The target is a YCII-related domain-containing protein from Bacillota, and the sequence used here may be a single domain of it.

Target sequence: MKKFIVQLSNKQRELMTEALITGHVTYLKRLKREGVLSFCGPCVDGTAFMMIQAASLKEAKDYVENDPFSKVDYYIDRKIVEIEEANEENNFLMADVLNSLRQKSK

The binder is a 117-residue nanobody, with this starting sequence: QVQLQESGGGLVQAGGSLRLSCAASGSTFSIVRMGWYRQAPGKQRELVAVIAKSGTVYADSVKGRFTISRDNAKNTVYLQMDSLRPEDTAVYYCNAVTRVNGGEHYWGQGTQVTVSS

Modelled complex:
């Protein structure tokens, strides 16, 4: 499974209804239960962020597009990009760079 | 720029029906949704219905009685209003939202709907 960052922007607050919010929350709960949604939340600048897992970019886009919020463009702009996790175990993805630099010093 | 032209308003008795139309012209390729709002005398403008690429939103007060639809070839949205009530009396405004500048709103001039008892 691959990891994807979802960035949501240009919020349309006037579309907020009980039915839309309930549908959105129900959808997110399903994605969380299925292991698709790792976390999400509103950002302080008015955008929103989601971290999802999917087999492909196409599948990640399908998960995002099936959100009731996406169906009515509650956020007008959506950007989805694959991310590779950098962590202590992979030296924050810098092992190859360090090896290359060390070989030049020899 | 987007221009919106409403039509279809008028006087109708309670229980009757009307169909509003709104044609969009100008830079219509950037429109992400269209919809209808209304304003009764002495009240704030309120959402009635919107239609986006793949979904709709209705105000609770009109759900089940009003239907929004779209003809993409004509850049036109329709509001079918059935089972009209005196409290539906208002000026109805067409609205379009574009992707430009994070969501610019465009408004029509409004069309009067009057529902008599």
């Amino acid at each position: 499974m691959k990891k994807f960052i979802v960035q949501l922007s240009n919020k349309q607050r006037e579309l907020m209804t009980e039915a839309l919010i309930t549908g959105h929350v129900t959808y997110l709960k399903r994605l969380k239960r299925e292991g698709v949604l790792s976390f999400c939340g509103p950002c302080v600048d008015g955008t929103a962020f989601m971290m999802i897992q999917a087999a492909s970019l196409k599948e990640a886009k399908d998960y995002v597009e099936n959100d009731p919020f996406s169906k009515v463009d509650y956020y007008i702009d959506r950007k989805i990009v694959e991310i590779e996790e950098a962590n202590e175990e992979n030296n924050f993805l810098m092992a190859d760079v360090l090896n290359s630099l060390r070989q030049k010093s020899k | 720029q987007v221009q919106l032209q409403e039509s279809g308003g008028g006087l109708v008795q309670a229980g009757g029906s009307l169909r509003l139309s709104c044609a969009a012209s100008g830079s219509t390729f950037s429109i992400v949704r269209m919809g209808w709002y209304r304003q009764a005398p002495g009240k704030q403008r309120e959402l009635v219905a919107v239609i986006a690429k793949s979904g709709t939103v209705y105000a609770d007060s009109v759900k089940g009685r009003f239907t929004i639809s779209r003809d993409n070839a004509k850049n036109t949205v329709y509001l079918q209003m059935d089972s009209l009530r005196p409290e539906d009396t208002a000026v109805y405004y067409c609205n379009a939202v574009t992707r430009v500048n994070g969501g610019e709103h465009y408004w029509g001039q409004g069309t009067q709907v009057t529902v008599s008892s």

The site on the target spans helical residues (Glu14, Leu15, Glu18 to Leu20, Glu65 and Ser70 to Val72), a stretch of strand (Ile76 to Arg78) and loop residues (Asn10, Gln12, Thr17 and Asp73). Nothing here has been measured: every structure and every effect on binding comes from computational prediction.

Numbering runs sequentially along each chain, without an antibody scheme. All mutations are in the binder, and each mutant is built on and compared with the current lead. At first that is the starting design, which the model cannot place reliably on the target.

Binding to the target under arginine 33 to lysine, threonine 98 to serine and glycine 102 to aspartate is predicted to be impaired. Neither the starting design nor this mutant settles into a dependable position, so no contacts explain the effect of these CDR1 and CDR3 mutations.

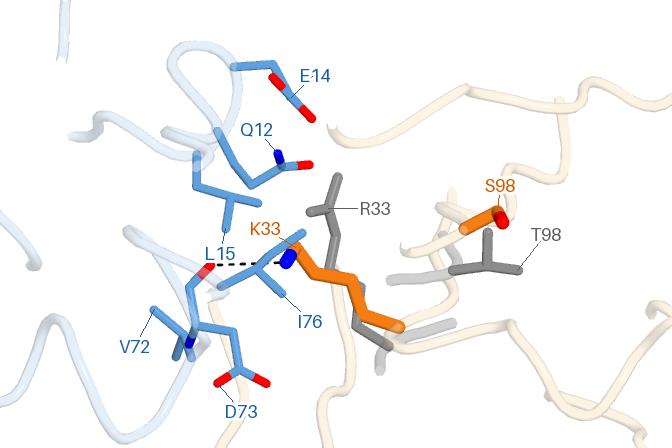
Arginine 33 to lysine and threonine 98 to serine near target Gln12, Glu14, Leu15 and Ile76, with old side chains in gray, new ones in orange and target residues in blue. Here and below, any dashes link polar atoms that lie close in one sampled model; the discussion ignores those that don't recur across predictions.

Here is the call for valine 32 to asparagine, arginine 33 to tryptophan and valine 57 to phenylalanine: predicted binding is down. The mutant adds a polar group and a large ring to CDR1, and another ring to CDR2. Its placement is again too uncertain to suggest a cause.

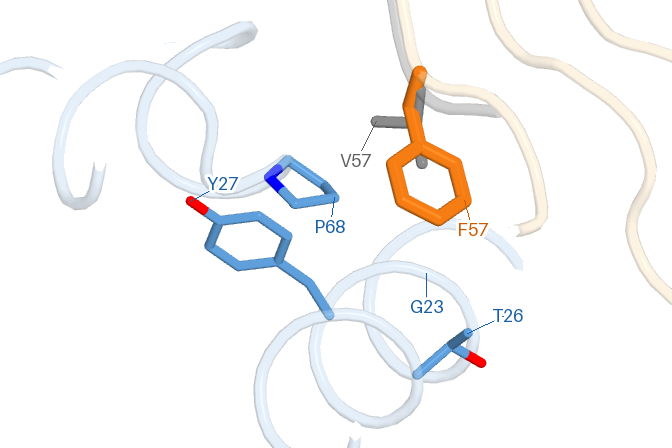
Valine 57 to phenylalanine near target Gly23, Thr26, Tyr27 and Pro68, with the old binder laid onto the new pose.

Binding of this binder to the target, given valine 32 to isoleucine and tyrosine 58 to phenylalanine, is predicted to rise. A credible complex now appears, with Ile32 in CDR1 resting against target Ile76 and Phe58 in CDR2 grazing target Thr17. The longer hydrocarbon at 32 plausibly suits its nonpolar partner, though the two mutations are not tested apart. This mutant becomes the current lead.

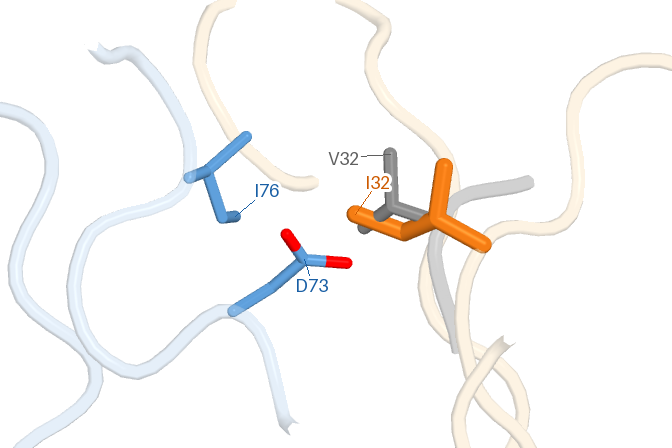
Valine 32 to isoleucine, with target Asp73 and Ile76.

Binding under valine 50 to isoleucine, alanine 59 to aspartate and glycine 102 to serine is modelled as impaired. In CDR2, Ile50 keeps target Leu15 and adds Val72, while position 59 still only brushes target Thr17. Ser102 gives up the glycine's faint contacts with target Asn10, Gln12, Ile76 and Asp77.

Elsewhere, binder Asp60 and Arg99 lose hydrogen bonds to the backbone of target Glu18 and Ile76 respectively, and binder Lys63 leaves target Ala19. These losses may outweigh the extra packing.

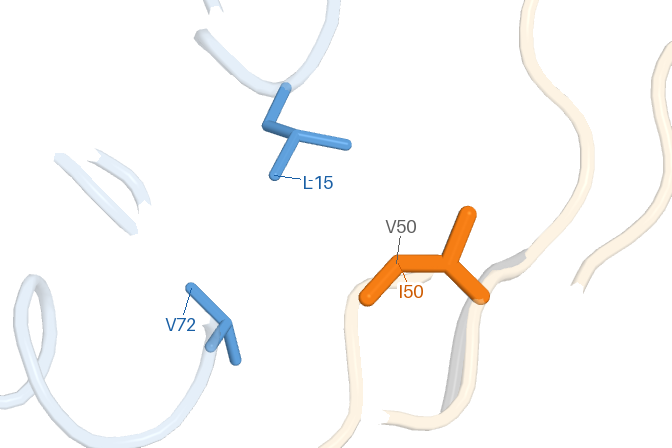
Valine 50 to isoleucine, with target Leu15 and Val72.

For serine 54 to threonine and glycine 102 to tyrosine, the call is that predicted binding is down. In the current lead, Ser54 in CDR2 hydrogen bonds to the backbone of target Lys71, and Gly102 lies lightly against the target. The mutant has no reliable placement. A branched side chain at 54 or a ring at 102 could each disturb the fit.

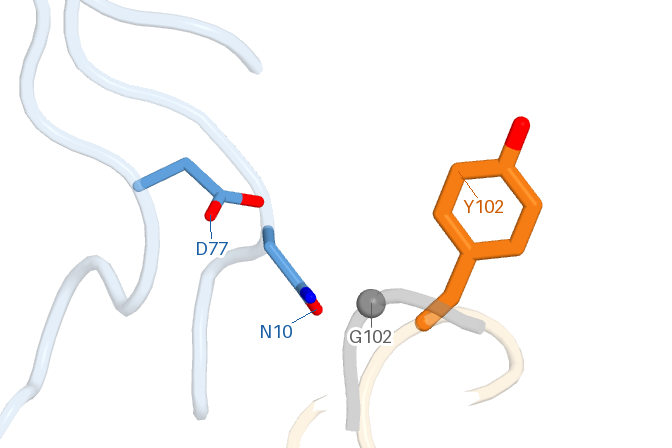
Glycine 102 to tyrosine, with target Asn10 and Asp77.

Given serine 30 to asparagine, valine 50 to isoleucine and histidine 105 to glutamine, computed binding rises. Position 30 in CDR1 has no lasting contact either way, and Ile50 covers target Leu15 as valine does. In CDR3, Gln105 keeps the histidine's hydrogen bond to target Glu14 but not the one to Gln12.

Binder Ser54 gains a backbone-to-backbone hydrogen bond with target Lys71, while framework residues Leu47, Asp60 and Lys63 lose contacts. This mixed picture does not clearly explain the gain. All three mutations pass into the current lead.

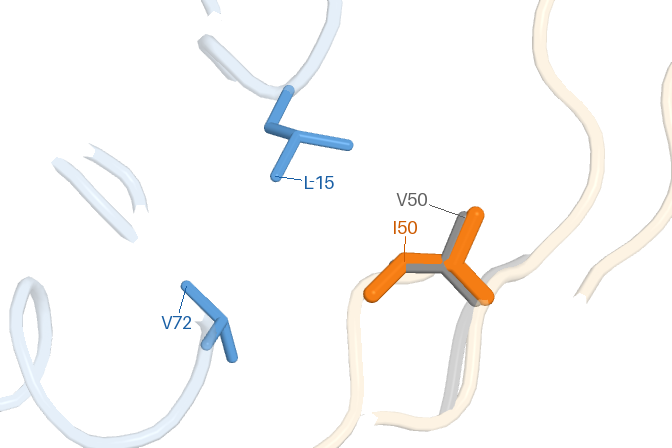
Valine 50 to isoleucine, beside target Leu15 and Val72.

Binding under isoleucine 50 to glutamine, alanine 52 to methionine and glycine 55 to glutamate is predicted to be severely impaired. In the current lead these CDR2 residues hold target Leu15, Val72 and the Lys71 backbone, respectively. The mutant cannot be placed with confidence. A polar amide is a poor partner for leucine, and long side chains at the two compact positions may crowd the target.

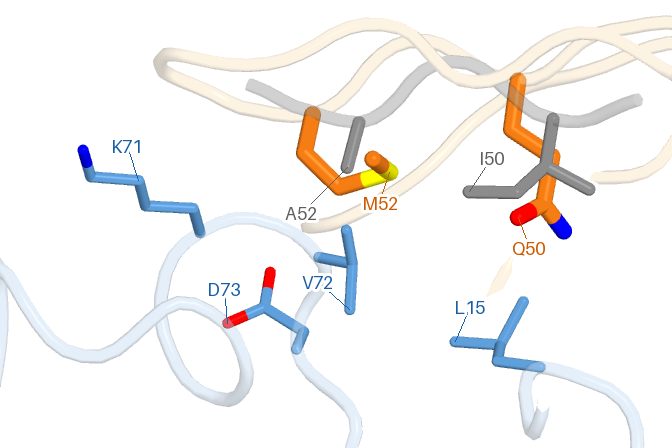
Isoleucine 50 to glutamine and alanine 52 to methionine, with target Leu15, Lys71, Val72 and Asp73.

Here is the call for isoleucine 50 to alanine, serine 54 to methionine and threonine 56 to valine: modelled binding is down. Ala50 hardly reaches target Leu15, although binder Leu47 regains contact there. Met54 lies against target Lys71 without the backbone hydrogen bond, and position 56 still only skims target Val72. Thinner packing and the lost bond are both plausible costs.

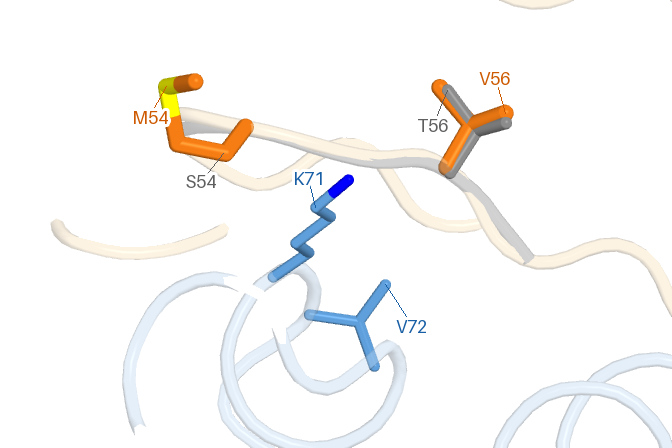
Serine 54 to methionine and threonine 56 to valine, with target Lys71 and Val72.

Binding, given isoleucine 50 to valine, serine 54 to lysine and phenylalanine 58 to tyrosine, is expected to stay about level. Val50 still covers target Leu15, and either ring at 58 just grazes target Thr17. Lys54 leans on target Lys71 without the backbone bond, which suggests that this bond is not essential. The current lead stays as it is.

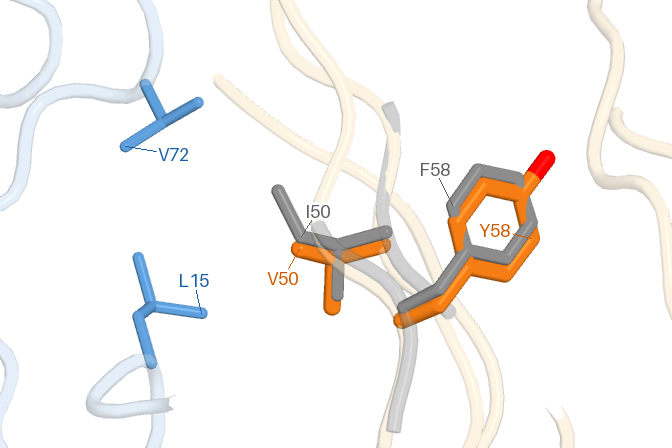
Isoleucine 50 to valine and phenylalanine 58 to tyrosine, with target Leu15 and Val72.

Binding to the target under serine 54 to arginine, glycine 102 to isoleucine and glycine 103 to valine is predicted to be improved. Arg54 gives up the serine's backbone bond to target Lys71 but still lies against that residue. It also reaches target Glu65, adding packing, a salt bridge and a hydrogen bond to its backbone, although this brings it near the like charge of target Arg78.

In CDR3, Val103 sits against target Asn10 and Ile76, where glycine only brushed Ile76. Ile102 makes no stable contact, and binder Arg99 loses its hydrogen bond to the target's Ile76 backbone. The new contacts at 54 and 103 are the likeliest sources of the gain, and all three mutations join the current lead.

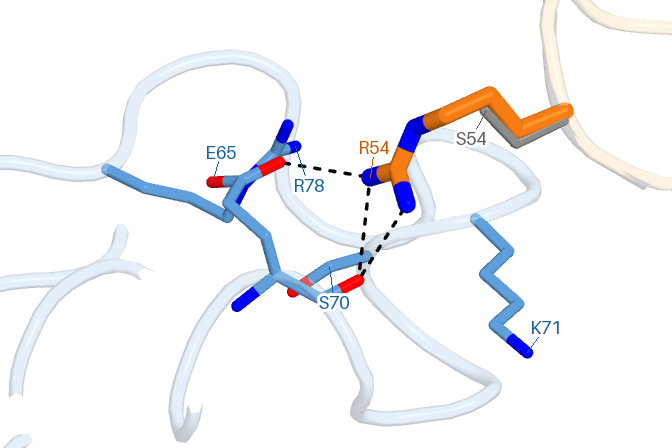
Serine 54 to arginine, with target Glu65, Ser70, Lys71 and Arg78.

The call for isoleucine 50 to leucine and arginine 54 to phenylalanine is that predicted binding is sharply down. No dependable complex remains. Phenylalanine cannot reproduce the arginine's salt bridge or side-chain hydrogen bonding with target Glu65. Leucine is still nonpolar, but it branches farther from the backbone than isoleucine or valine and may fit target Leu15 less well.

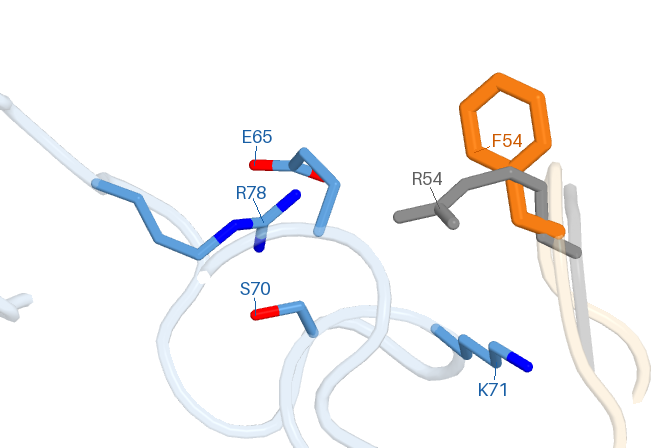
Arginine 54 to phenylalanine, with target Glu65, Ser70, Lys71 and Arg78.

Given glycine 55 to alanine and arginine 99 to histidine, modelled binding drops steeply. Ala55 touches target Lys71 but lacks the glycine's backbone-to-backbone hydrogen bond, perhaps because the loop needs a shape that glycine adopts more easily. In CDR3, His99 stays on target Ile76 but, being shorter and mostly uncharged, loses the salt bridge to Asp77. Packing survives at both positions, which points to the polar contacts as the cost.

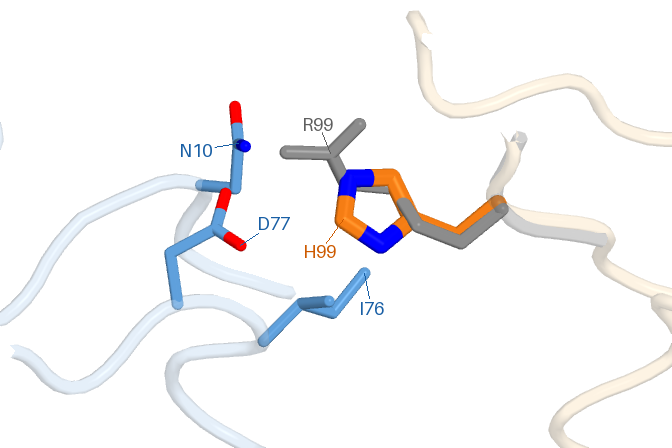
Arginine 99 to histidine, with target Asn10, Ile76 and Asp77.

Binding under arginine 33 to glutamine, phenylalanine 58 to aspartate and arginine 99 to serine is computed to be greatly impaired. In the current lead, Arg33 hydrogen bonds to target Gln12, forms a salt bridge with Glu14 and lies along Leu15. The mutant removes that charge and the one facing target Asp77, and adds an acid near target Thr17. It has no trustworthy placement, plausibly because two charge pairs go at once.

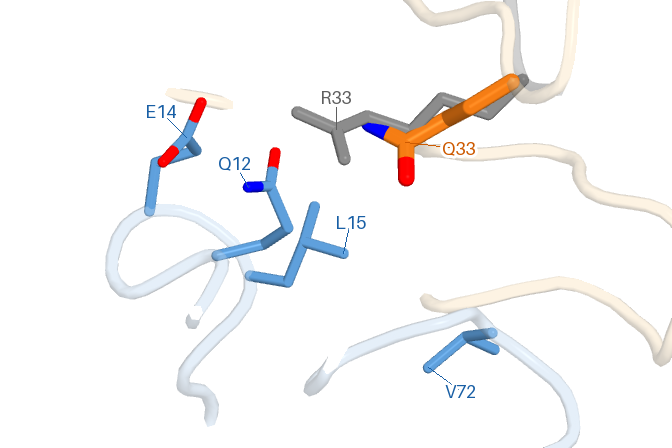
Arginine 33 to glutamine near target Gln12, Glu14, Leu15 and Val72, with the mutant laid onto the earlier design's pose.

Here is the call for arginine 54 to lysine and phenylalanine 58 to tyrosine: expected binding is down. Lys54 keeps the positive charge and the contact with target Lys71, yet loses every interaction with Glu65. Position 58 grazes target Thr17 as before. The likely reading is that charge alone is insufficient, and that Glu65 calls for arginine's reach and broad hydrogen-bonding tip.

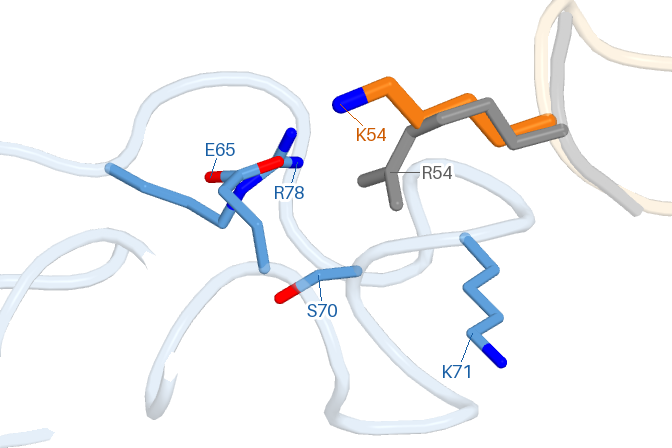
Arginine 54 to lysine, with target Glu65, Ser70, Lys71 and Arg78.

Binding of this binder, given phenylalanine 58 to tyrosine, alanine 59 to methionine and arginine 99 to phenylalanine, is predicted to drop. Tyr58 keeps a faint contact with target Thr17, and Met59 loses the alanine's. Phe99, like histidine, covers target Ile76 but offers no salt bridge to Asp77, again suggesting that packing is only part of this position's job.

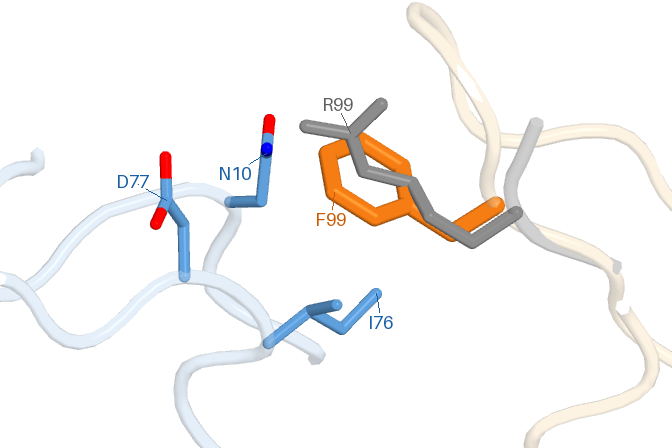
Arginine 99 to phenylalanine, with target Asn10, Ile76 and Asp77.

Binding under arginine 33 to proline and valine 103 to leucine is modelled as heavily impaired. The mutant's position on the target becomes uncertain. Proline cannot make the arginine's polar contacts with target Gln12 and Glu14, and it may distort CDR1. Leucine could also be too long for the place valine occupies against target Asn10 and Ile76.

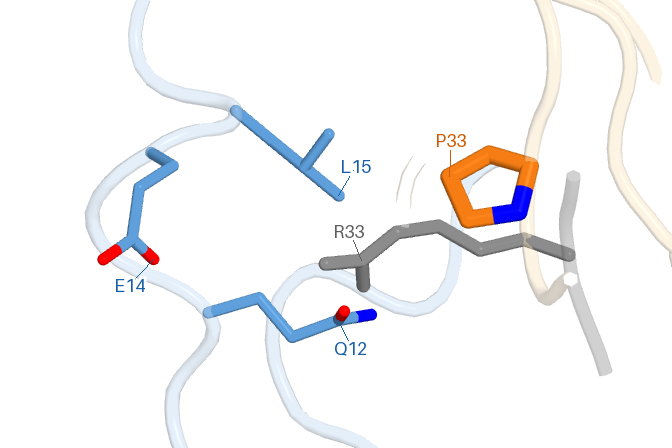
Arginine 33 to proline, with target Gln12, Glu14 and Leu15.

For alanine 52 to leucine and valine 57 to leucine, the call is that computed binding is far down. Both original CDR2 residues rest on target Val72. Leu52 stays there and adds Asp73, while Leu57 shifts to target Leu15 and Leu20. Meanwhile, binder Gly55 loses its backbone bond to target Lys71, and binder Arg99 comes off target Ile76. The added bulk appears to push the binder out of its close fit.

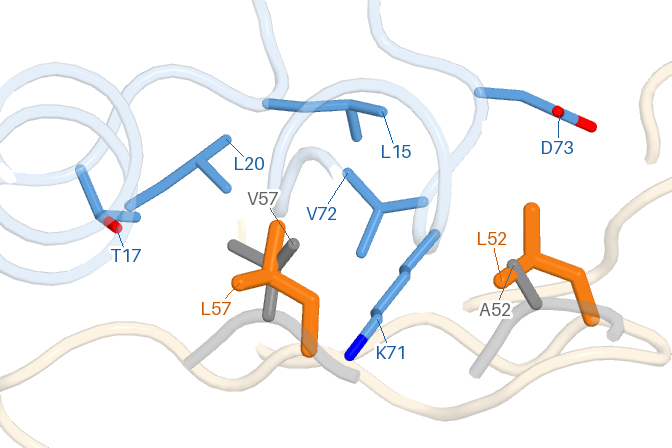
Valine 57 to leucine and alanine 52 to leucine, with target Leu15, Thr17, Leu20, Lys71, Val72 and Asp73.

Given phenylalanine 58 to tyrosine and glutamine 105 to arginine, predicted binding stays roughly level. Position 58 again only brushes target Thr17. Arg105 exchanges the glutamine's hydrogen bond to target Glu14 for a salt bridge and adds a hydrogen bond to Gln12. Binder Arg33 already engages both residues in the current lead, so a second arginine may add little. Neither mutation is kept.

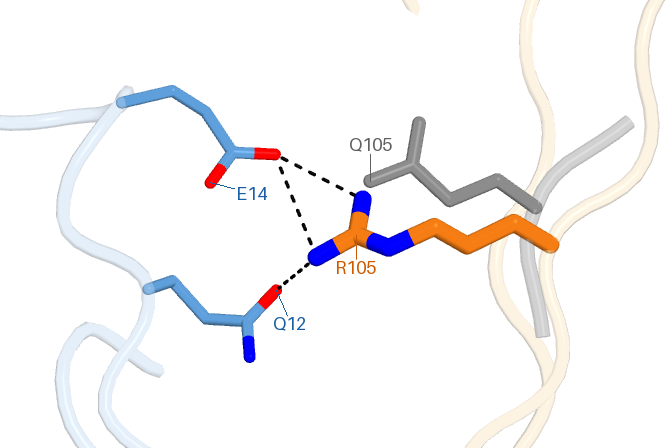
Glutamine 105 to arginine, with target Gln12 and Glu14.

Binding under glycine 55 to asparagine, threonine 56 to arginine and valine 103 to aspartate is predicted to be badly impaired. The model finds no convincing placement. The mutant replaces the glycine that bonds to the target's Lys71 backbone, adds a long positive side chain next to it, and puts an acid where valine meets the target's nonpolar Ile76. Any of these could contribute.

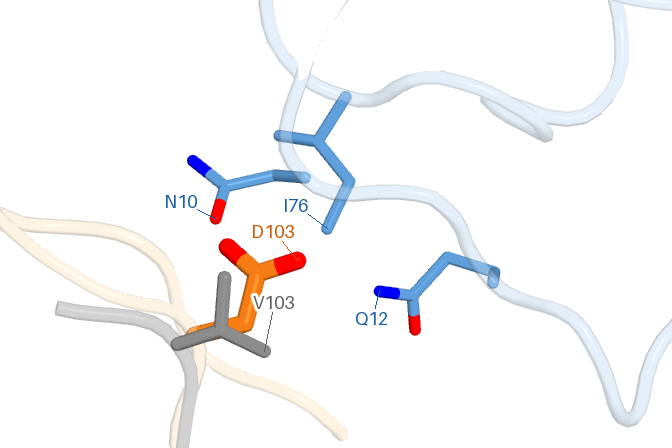
Valine 103 to aspartate near target Asn10, Gln12 and Ile76, with the mutant laid onto the earlier design's pose.

The best design overall is the current lead, which carries Asn30, Ile32, Ile50, Arg54, Phe58, Ile102, Val103 and Gln105 as its changes from the start. Its predicted binding is far better than the starting design's, and its modelled interface is moderately confident.

Final sequence: QVQLQESGGGLVQAGGSLRLSCAASGSTFNIIRMGWYRQAPGKQRELVAIIAKRGTVFADSVKGRFTISRDNAKNTVYLQMDSLRPEDTAVYYCNAVTRVNIVEQYWGQGTQVTVSS

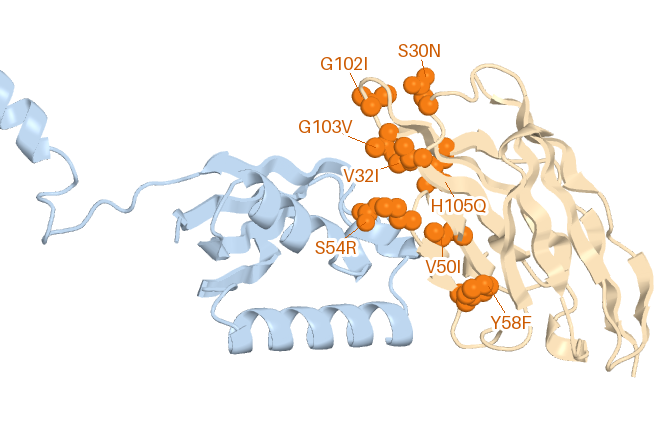
The whole final complex, with the target in pale blue, the binder in pale orange and side chains that differ from the start as orange spheres.

The predictions favor a binder that meets three of the target's acids with arginines: Arg33 for Glu14, Arg54 for Glu65 and Arg99 for Asp77. Each also packs against the target, so length and shape seem to count alongside charge. Because mutations always come in groups, these and the following preferences are inferences.

On the target's nonpolar residues, the predictions favor modest hydrocarbon side chains. Binder Ile32 and Val103 cover target Ile76, isoleucine or valine at 50 joins framework Leu47 on target Leu15, and Ala52 and Val57 sit on target Val72. Glycine at 55 suits the backbone bond to target Lys71. There appears to be more freedom at 58, which takes phenylalanine or tyrosine, and at 105, where glutamine or arginine can engage target Glu14.

The predictions argue against replacing any of the three arginines, even with lysine, adding bulk around target Val72, or giving position 55 a side chain. They also disfavor polar or acidic groups facing target Leu15 and Ile76 from positions 50 and 103, and they give no support to treating leucine as a safe substitute for isoleucine or valine.